Scientist: The target is a phage integrase family protein from Actinomycetes, possibly one domain of it; such enzymes cut and rejoin DNA. Its sequence is: MLAPSEVDALRAALRTHRDRAMLEAMLLGGLRRCEVLGLRLADADAGQRRLFVAEGKGGRQRIVPVSARFFASLGKYLDQERPPSATTERVFVVLKGPRRGAPLSAAGVDEIFDGARLGRT
Scientist: The binder is a 91-residue minibinder, and the starting design reads: MTEEEKKALIKRIGEIDKDIMDRLEDPDNPISKEEVREKLREMKDLIYEIGDPEVYNKFLIMVYGMADDIEDKLGIPFEEVLEIVQTPPSQ

The predicted pose of the binder on its target:
């Protein structure tokens, strides 16, 4: 478990609003890595500050309340970073290289969070 | 409304967003608190004209990001920015 100052340091070490939004979804919302990667644009309810998160096999969903901080990071990511050419419904996409705009992979998440020490699996 | 008209309104919203955000950082062409409020009301009028709940939700997410920067740079409270865009147009 991270102290508040350690969470702030981790957030500052992340270079993109995409990565900050993913961190906030996992730490503040309790989403697992696979749930973050599976999140679709339609799953985010800004008016009620909540996410609809798929729960494993069977296609069940749970409603996860999230903070305004998550939505601010998400908004900045969508406005400034997410390629408008991305065709996927997935929220989090690759930002650089030949796969720019494709859904972000589990390996990609692990690489992002290696230095931030969030890649537990 | 036609899809072309809807896209034009969405584009106008994006142009207002960019104007606000560029001028938050521009010492040569700064934006005032009241100008921000006026432009937020303009964006809100456009999104209500579109009248599409999915588009409104995406717009509101965008405003969360703007509100953070607007509060940081100008001191308009975060929740006031959100309230402006969630207040239906006057008739």
């Amino acid at each position: 478990m991270l102290a508040p100052s350690e969470v702030d340091a981790l957030r500052a070490a992340l270079r993109t609003h995409r990565d900050r939004a993913m961190l906030e979804a996992m730490l503040l919302g309790g989403l697992r890595r696979c749930e973050v990667l599976g999140l679709r644009l339609a799953d985010a309810d800004a008016g009620q500050r909540r996410l609809f998160v798929a729960e494993g096999k069977g296609g069940r969903q749970r409603i996860v309340p999230v903070s305004a901080r998550f939505f601010a990071s998400l908004g900045k990511y969508l406005d400034q970073e997410r390629p408008p050419s991305a065709t996927t419904e997935r929220v989090f996409v690759v930002l650089k290289g030949p796969r720019r705009g494709a859904p972000l992979s589990a390996a990609g998440v692990d690489e992002i969070f290696d230095g931030a020490r969030l890649g537990r699996t | 409304m036609t899809e072309e008209e809807k896209k034009a309104l969405i584009k106008r919203i994006g142009e207002i967003d960019k104007d606000i955000m560029d001028r938050l950082e521009d010492p040569d062409n700064p934006i005032s608190k009241e100008e921000v409020r006026e432009k937020l009301r303009e964006m809100k009028d456009l999104i209500y004209e579109i009248g599409d709940p999915e588009v409104y939700n995406k717009f509101l997410i965008m405003v969360y990001g703007m509100a953070d920067d607007i509060e940081d740079k100008l001191g308009i409270p975060f929740e006031e920015v959100l309230e402006i865009v969630q207040t239906p147009p006057s008739q």
Scientist: How does it sit?

Colleague: Mostly through its third helix. There N57 hydrogen-bonds to the backbone of the target's A44 and A46, L60 rests on A46, and I61 fits against F71 and L74. Y64 covers A46, R49, A68 and F71, with hydrogen bonds to R49 and to the backbone of A46. D68 and D69 both form salt bridges with K76. From helix 4, F78 meets A68 and E79 pairs with R49, while helix 1 leaves D17 near D79, another acid. Nobody has measured any binding here: the structures and the outcomes alike are a model's computed output.

Scientist: Start with G65L/F78I/E79Q, one replacement on helix 3 and two on helix 4. In terms of predicted binding, is it an improvement or a regression over the incumbent?

Colleague: A regression, and a large one, so the starting design remains the incumbent. G65 only grazes A72, G75 and K76, F78 covers A68, and E79 holds R49. With all three changed, the model settles on no pose it trusts, so the new contacts can't be read. One likely factor is that glutamine has no charge to offer R49.

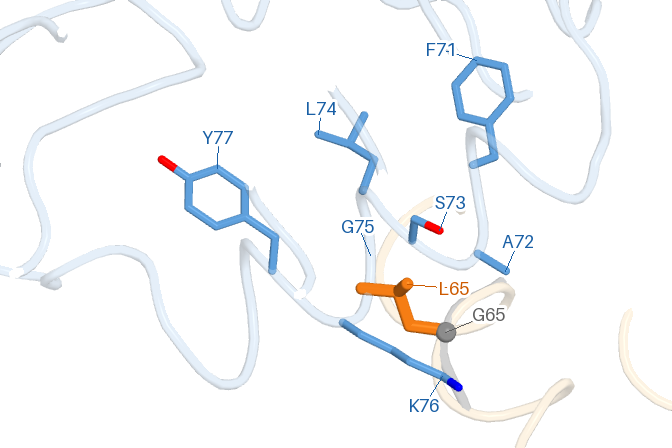
Close-up of G65L, with the old side chain gray, the new one orange and target residues including F71, A72, G75 and K76 blue, the variant laid onto the earlier design's pose. Only one of the repeated predictions is pictured each time, with dashes for its possible hydrogen bonds; the text goes by what most predictions agree on, which may be fewer bonds.

Scientist: Please excuse the basic question, but what does L60M/G65R/D68N, all on helix 3, do to the predicted affinity for the target?

Colleague: Reduces it, by a wide margin; the incumbent stands. M60 still rests on A46, but N68 gives up the salt bridge with K76 for a hydrogen bond to the target's R69, and R65 now lies against K76. I61 also loses F71 and L74, while Y64 gains A72, and Y56 and N57 pick up G47. Probably the lost acid and the added positive charge both sit badly with K76.

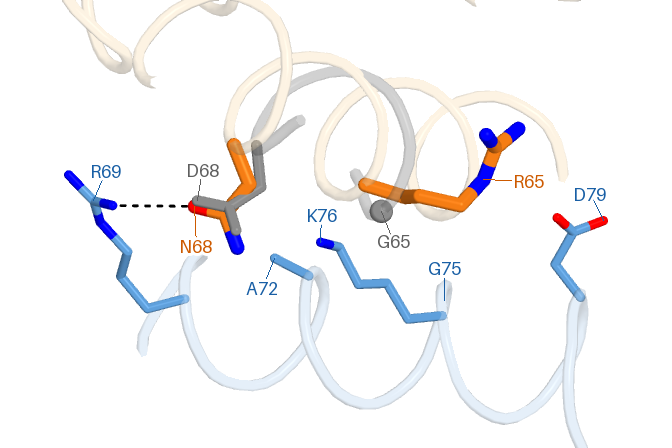
Close-up of G65R and D68N, with target residues R69, A72, G75, K76 and D79.

Scientist: Next, L60F/Y64V/F78V. May I ask whether the model expects it to bind less or more avidly than the incumbent?

Colleague: Far less avidly, and nothing carries forward. L60 was on A46, F78 on A68, and Y64 across A46, R49, A68 and F71. The replacements give no reliable pose to compare. Valine at 64 has neither the ring nor the hydroxyl of tyrosine, so it can't replace the hydrogen bond to R49, which may be part of the problem.

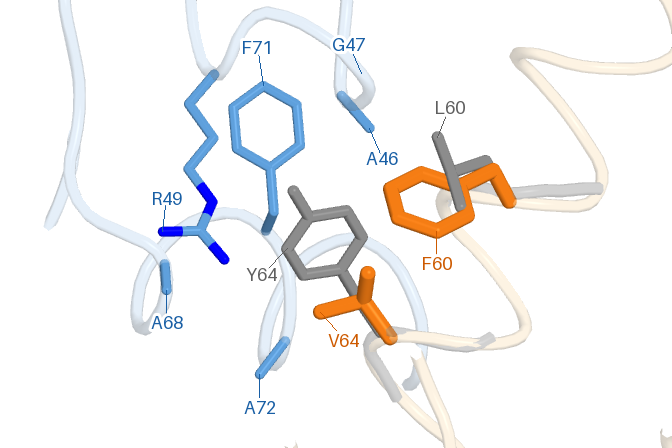
Close-up of Y64V and L60F, with target residues A46, R49, A68, F71 and A72 among those drawn.

Scientist: Say we engineered N57R/Y64W/D68E into the binder. Gain, loss, or no real change in predicted binding?

Colleague: Loss, a heavy one, and the incumbent is kept. The binder is modelled in a different place altogether. R57 now lies on L10, W64 sits among M26, R32, R33 and V36 with a hydrogen bond to the backbone of L31, and E68 pairs with R33. The old links to A44, A46, R49 and K76 from these positions are gone. The new contacts look reasonable one by one, so they don't explain the low ranking.

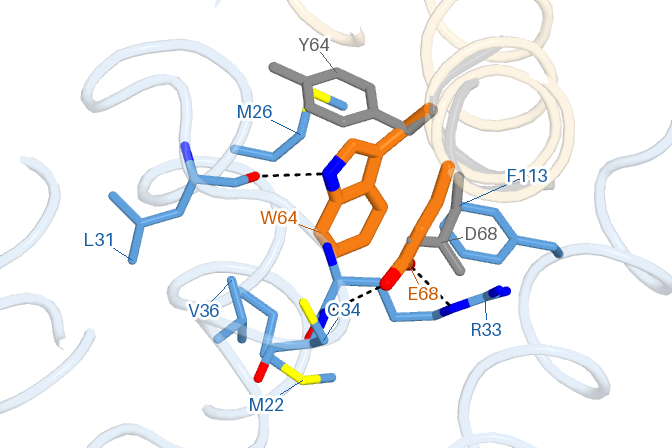
Close-up of Y64W and D68E, with target residues M26, L31, R33 and V36 among those drawn, the old binder laid onto the new pose.

Scientist: Assess whether N57M/D68Y/E79W damages predicted binding to the target.

Colleague: It does; predicted binding suffers badly, and the incumbent holds its place. N57 was bonded to the backbone of A44 and A46, D68 to K76, and E79 to R49. No trustworthy pose comes back. The set removes two negative charges that faced positive target residues, a plausible reason for the drop, though the three can't be separated.

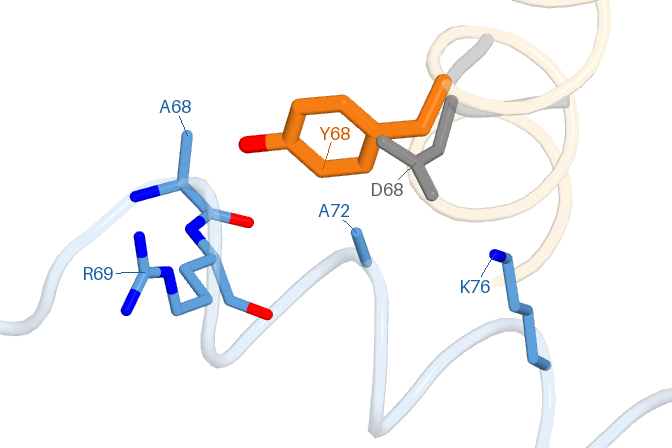
Close-up of D68Y, with target residues A68, R69, A72 and K76, the variant laid onto the earlier design's pose.

Scientist: Then L60K/I61V/Y64W, three positions on helix 3. In terms of predicted binding, an improvement or a regression?

Colleague: A regression, again large, with no change of incumbent. Before, L60 sat on A46, I61 on F71 and L74, and Y64 over A46, R49, A68 and F71. Afterwards the model is unsure where the binder goes. Lysine puts a charge where a greasy side chain met an alanine, which probably doesn't help.

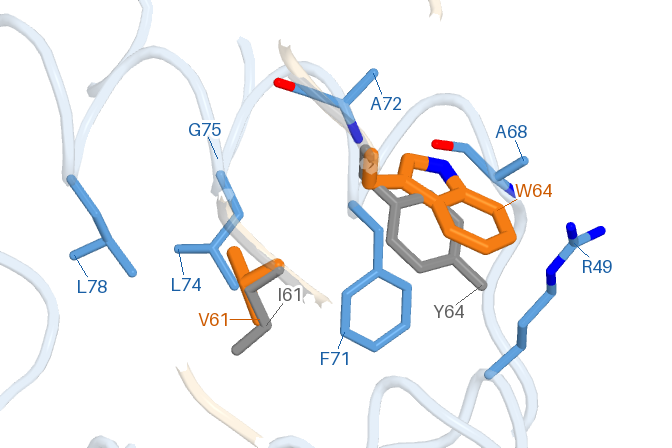
Close-up of Y64W and I61V, with target residues R49, A68, F71, A72 and L74 among those drawn, the variant laid onto the earlier design's pose.

Scientist: What does D17K/I61L/Y64I do to the predicted affinity? D17 is on helix 1, the other two on helix 3.

Colleague: Reduces it sharply; the incumbent is untouched. K17 would be opposite in charge to the target's D79, where D17 was alike, yet the set as a whole yields no dependable pose. I61L is a mild swap on paper. Y64I is less so: isoleucine can't make the hydrogen bond to R49, and that may outweigh any help from K17.

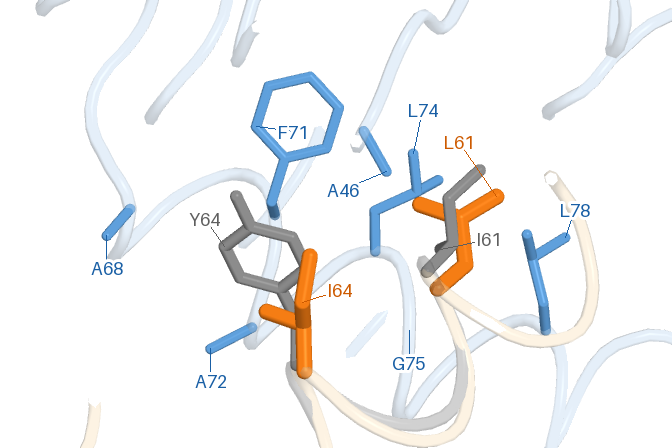
Close-up of I61L and Y64I, with target residues A46, A68, F71, A72 and L74 among those drawn.

Scientist: Now K44R/K58R/Q86M, on helices 2, 3 and 4. Is it predicted to bind less or more avidly than the incumbent?

Colleague: More avidly, a plain gain, so this design becomes the incumbent, carrying R44, R58 and M86. None of the three original residues had a steady contact. R58 now lies along L78, M86 lightly touches G47, and R44 still reaches nothing. Arginine keeps lysine's charge but is larger, which may help at 58. The contacts gained are small, and the credit can't be divided.

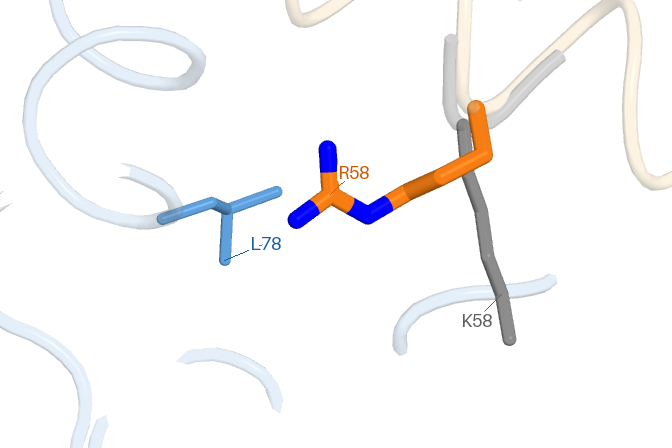
Close-up of K58R, with target residue L78.

Scientist: On that new incumbent, say we engineered D17Q/D69G/F78L. Gain, loss, or no real change in predicted binding?

Colleague: Gain, another plain one, and it becomes the incumbent, with Q17, G69 and L78 added. Q17 hydrogen-bonds to D79, where D17 had placed one acid near another; easing that repulsion is a likely contributor. There are costs: G69 drops a salt bridge with K76, though D68 keeps its own, L78 touches R49 and A68 only lightly, and Y64 loses its bond to the backbone of A46 while keeping the one to R49.

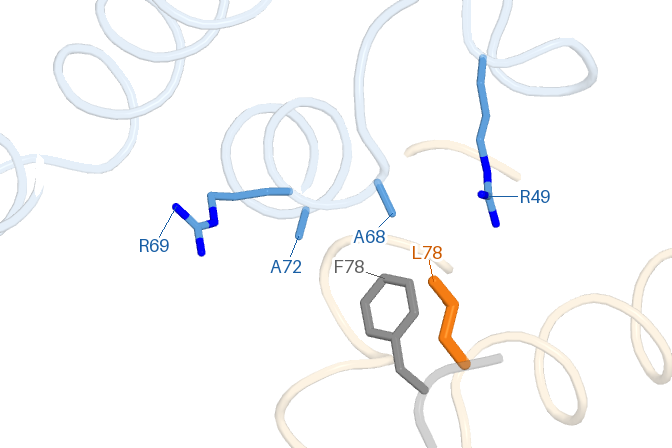
Close-up of F78L, with target residues R49, A68, R69 and A72.

Scientist: Assess whether N57H/E79R/L82K damages predicted binding.

Colleague: It does, severely; the incumbent stays. The modelled pose shifts. H57 leaves the backbone of A44 and A46 for G75, K76 and D79, with a hydrogen bond to D79. R79 has no steady contact, and K82, which replaces a leucine that brushed R49, only grazes the target's R82 and P84. Arginine at 79 turns an attraction to R49 into a likely repulsion, which may be what unseats the binder.

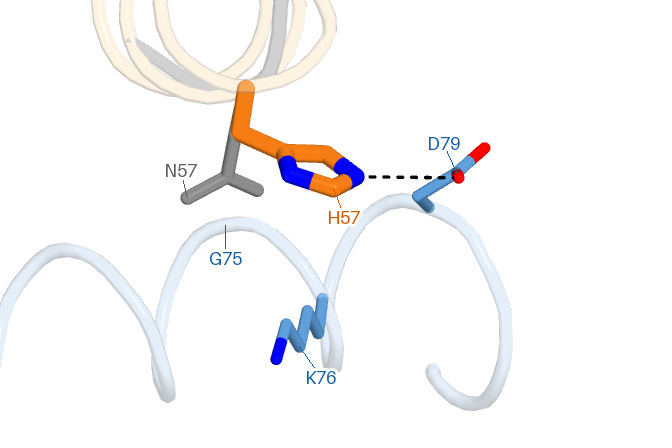
Close-up of N57H, with target residues G75, K76 and D79, the old binder laid onto the new pose.

Scientist: Q17Y/N57M/Y64Q comes next. Improvement or regression in predicted binding?

Colleague: A regression, and a big one, so the incumbent is retained. Q17 was bonded to D79, N57 to the backbone of A44 and A46, and Y64 to R49 while covering A46, A68 and F71. The model finds no convincing arrangement for the new set. Glutamine is polar but has no aromatic ring, so it would probably cover that alanine and phenylalanine surface less well.

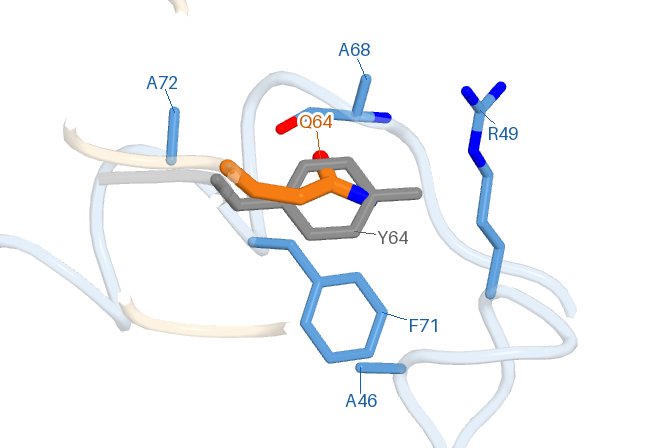
Close-up of Y64Q, with target residues A46, R49, A68, F71 and A72, the variant laid onto the earlier design's pose.

Scientist: And I61Y/Y64I/G65A, all on helix 3: what does that do to the predicted affinity?

Colleague: Lowers it a great deal, and the incumbent is unchanged. I61 was against F71 and L74, Y64 on its usual patch, and G65 just touching F71, A72, G75 and K76. The pose is too uncertain to read. Together the swaps put a bulkier ring at 61 and take the ring and hydroxyl away from 64, a plausible mismatch on both counts. G65A is a small change whose share is unknown.

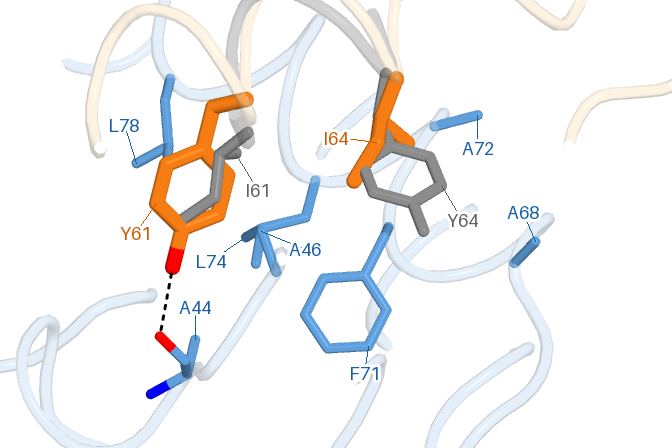
Close-up of I61Y and Y64I, with target residues A44, A46, A68, F71 and L74 among those drawn.

Scientist: Consider N57D/I61P/L78E. Less or more avid than the incumbent, by prediction?

Colleague: Much less avid; the incumbent remains. N57 held the backbone of A44 and A46, I61 met F71 and L74, and L78 lightly touched R49 and A68. None of the new contacts can be trusted. Proline fits poorly inside a helix, and 61 lies within the helix that makes most of the interface, so it is a likely culprit, though not an isolated one.

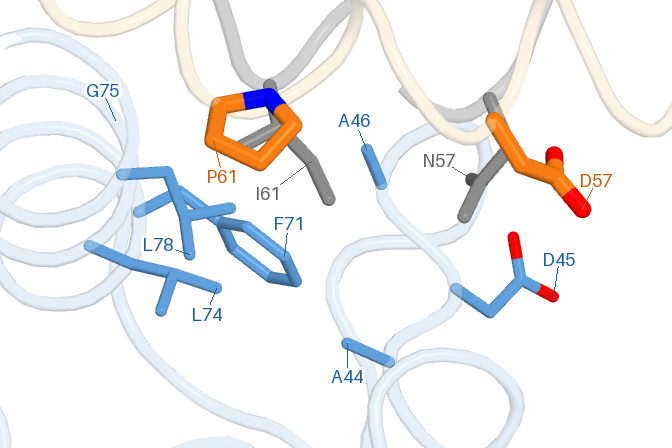
Close-up of N57D and I61P, with target residues A44, A46, F71 and L74 among those drawn, the variant laid onto the earlier design's pose.

Scientist: Say we engineered N57E/R58Y/I61W. Gain, loss, or no real change in predicted binding?

Colleague: Loss, a large one, with the incumbent kept. R58 had light contact with L41 and L78, beside the firmer work of N57 and I61. The model commits to no pose for this trio. Tryptophan is much larger than isoleucine and may not fit against F71 and L74; glutamate also brings a charge where N57 was neutral.

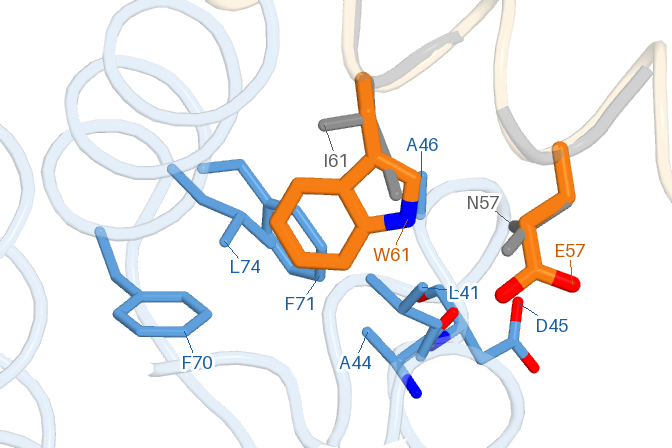
Close-up of I61W and N57E, with target residues L41, A44, A46, F71 and L74 among those drawn, the variant laid onto the earlier design's pose.

Scientist: Assess whether L60F/I61V/Y64L damages predicted binding.

Colleague: It does, heavily, and the incumbent carries on. All three new side chains are hydrophobic, as L60 and I61 were, yet the predicted pose isn't reliable. Leucine at 64 is greasy enough for A68 and F71 but can't hydrogen-bond to R49, which probably counts against it.

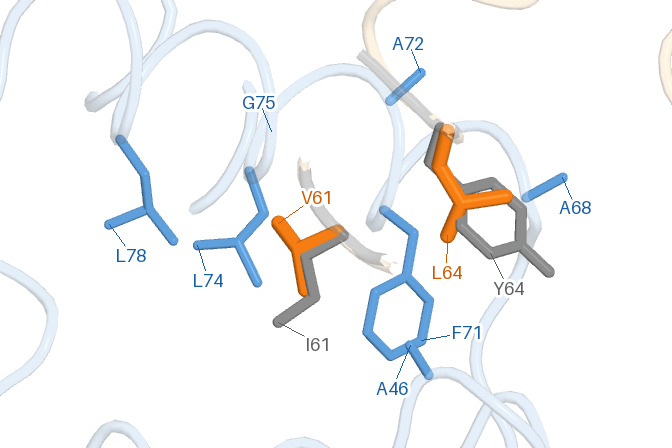
Close-up of Y64L and I61V, with target residues A46, A68, F71, A72 and L74 among those drawn, the variant laid onto the earlier design's pose.

Scientist: Q17M/Y64W/E79Q touches helices 1, 3 and 4. Improvement or regression, as predicted?

Colleague: A regression, a large one; the incumbent survives. Here the contacts can be read. W64 still covers R49, A68 and F71 and bonds to the backbone of A46, but its hydrogen bond to R49 is gone. Q79 loses the salt bridge with R49, and M17 only brushes D79. I61 and M62 gain L78, while R58 comes near the target's R82, a like charge. The likeliest reason is that R49 loses both of its polar partners.

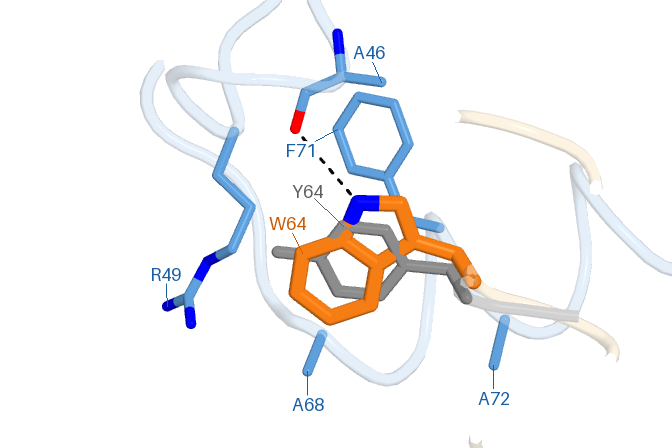
Close-up of Y64W, with target residues A46, R49, A68, F71 and A72.

Scientist: What does I61M/E79I/L82I do to the predicted affinity?

Colleague: Reduces it, plainly but not drastically, so the incumbent stays. M61 keeps F71, gains A44 and L78, and loses L74. I79 merely grazes R49, and I82 loses the light touch L82 had there. Since M61 remains well engaged, the missing salt bridge to R49 is the more likely cost.

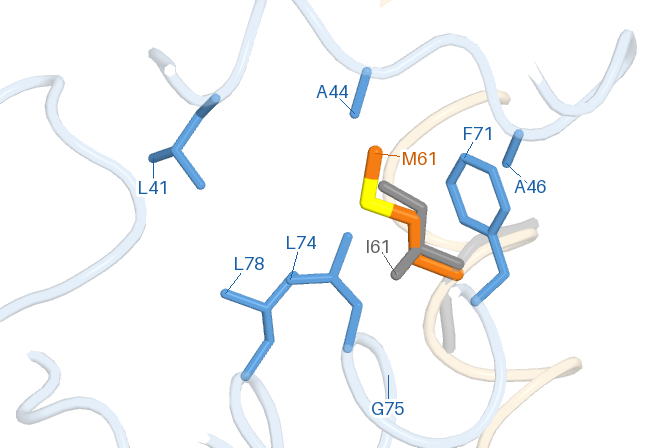
Close-up of I61M, with target residues A44, F71, L74 and L78 among those drawn.

Scientist: So which design is the overall best?

Colleague: The one with K44R/K58R/Q86M and D17Q/D69G/F78L together. It is predicted to be far better than the start, with a confident modelled interface. Its sequence is: MTEEEKKALIKRIGEIQKDIMDRLEDPDNPISKEEVREKLREMRDLIYEIGDPEVYNRFLIMVYGMADGIEDKLGIPLEEVLEIVMTPPSQ

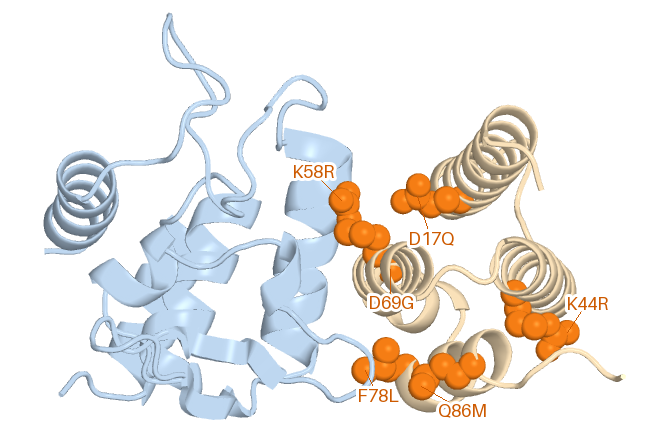
The whole final complex, with the target pale blue, the binder pale orange and the side chains that differ from the start shown as orange spheres.

Scientist: What does this target want from a binder, then?

Colleague: The predictions favor a third helix that keeps N57, L60, I61, Y64 and D68, backed by E79 on helix 4. Position 64 wants tyrosine, an aromatic ring for A68 and F71 plus a hydroxyl for R49; tryptophan, valine, isoleucine, leucine and glutamine all appear in losing sets. Position 57 wants a neutral polar side chain that reaches the backbone of A44 and A46, and asparagine is the only one that has held up. Positions 60 and 61 want leucine and isoleucine, since even close hydrophobic relatives came with losses.

Charge matters at the edges. The predictions favor an acid at 68 for K76 and at 79 for R49, and a neutral hydrogen-bonder such as glutamine at 17, near D79. Glycine at 65 is best left alone. There is some freedom at 69, where glycine is tolerated, and at 78, where leucine serves, while arginine suits 58. What to avoid is positive charge facing K76 or R49, proline within helix 3, and trading away the polar partners of R49. All of these replacements were made in threes, so each lesson is a lean, not a proof, and single replacements would be the way to sharpen it.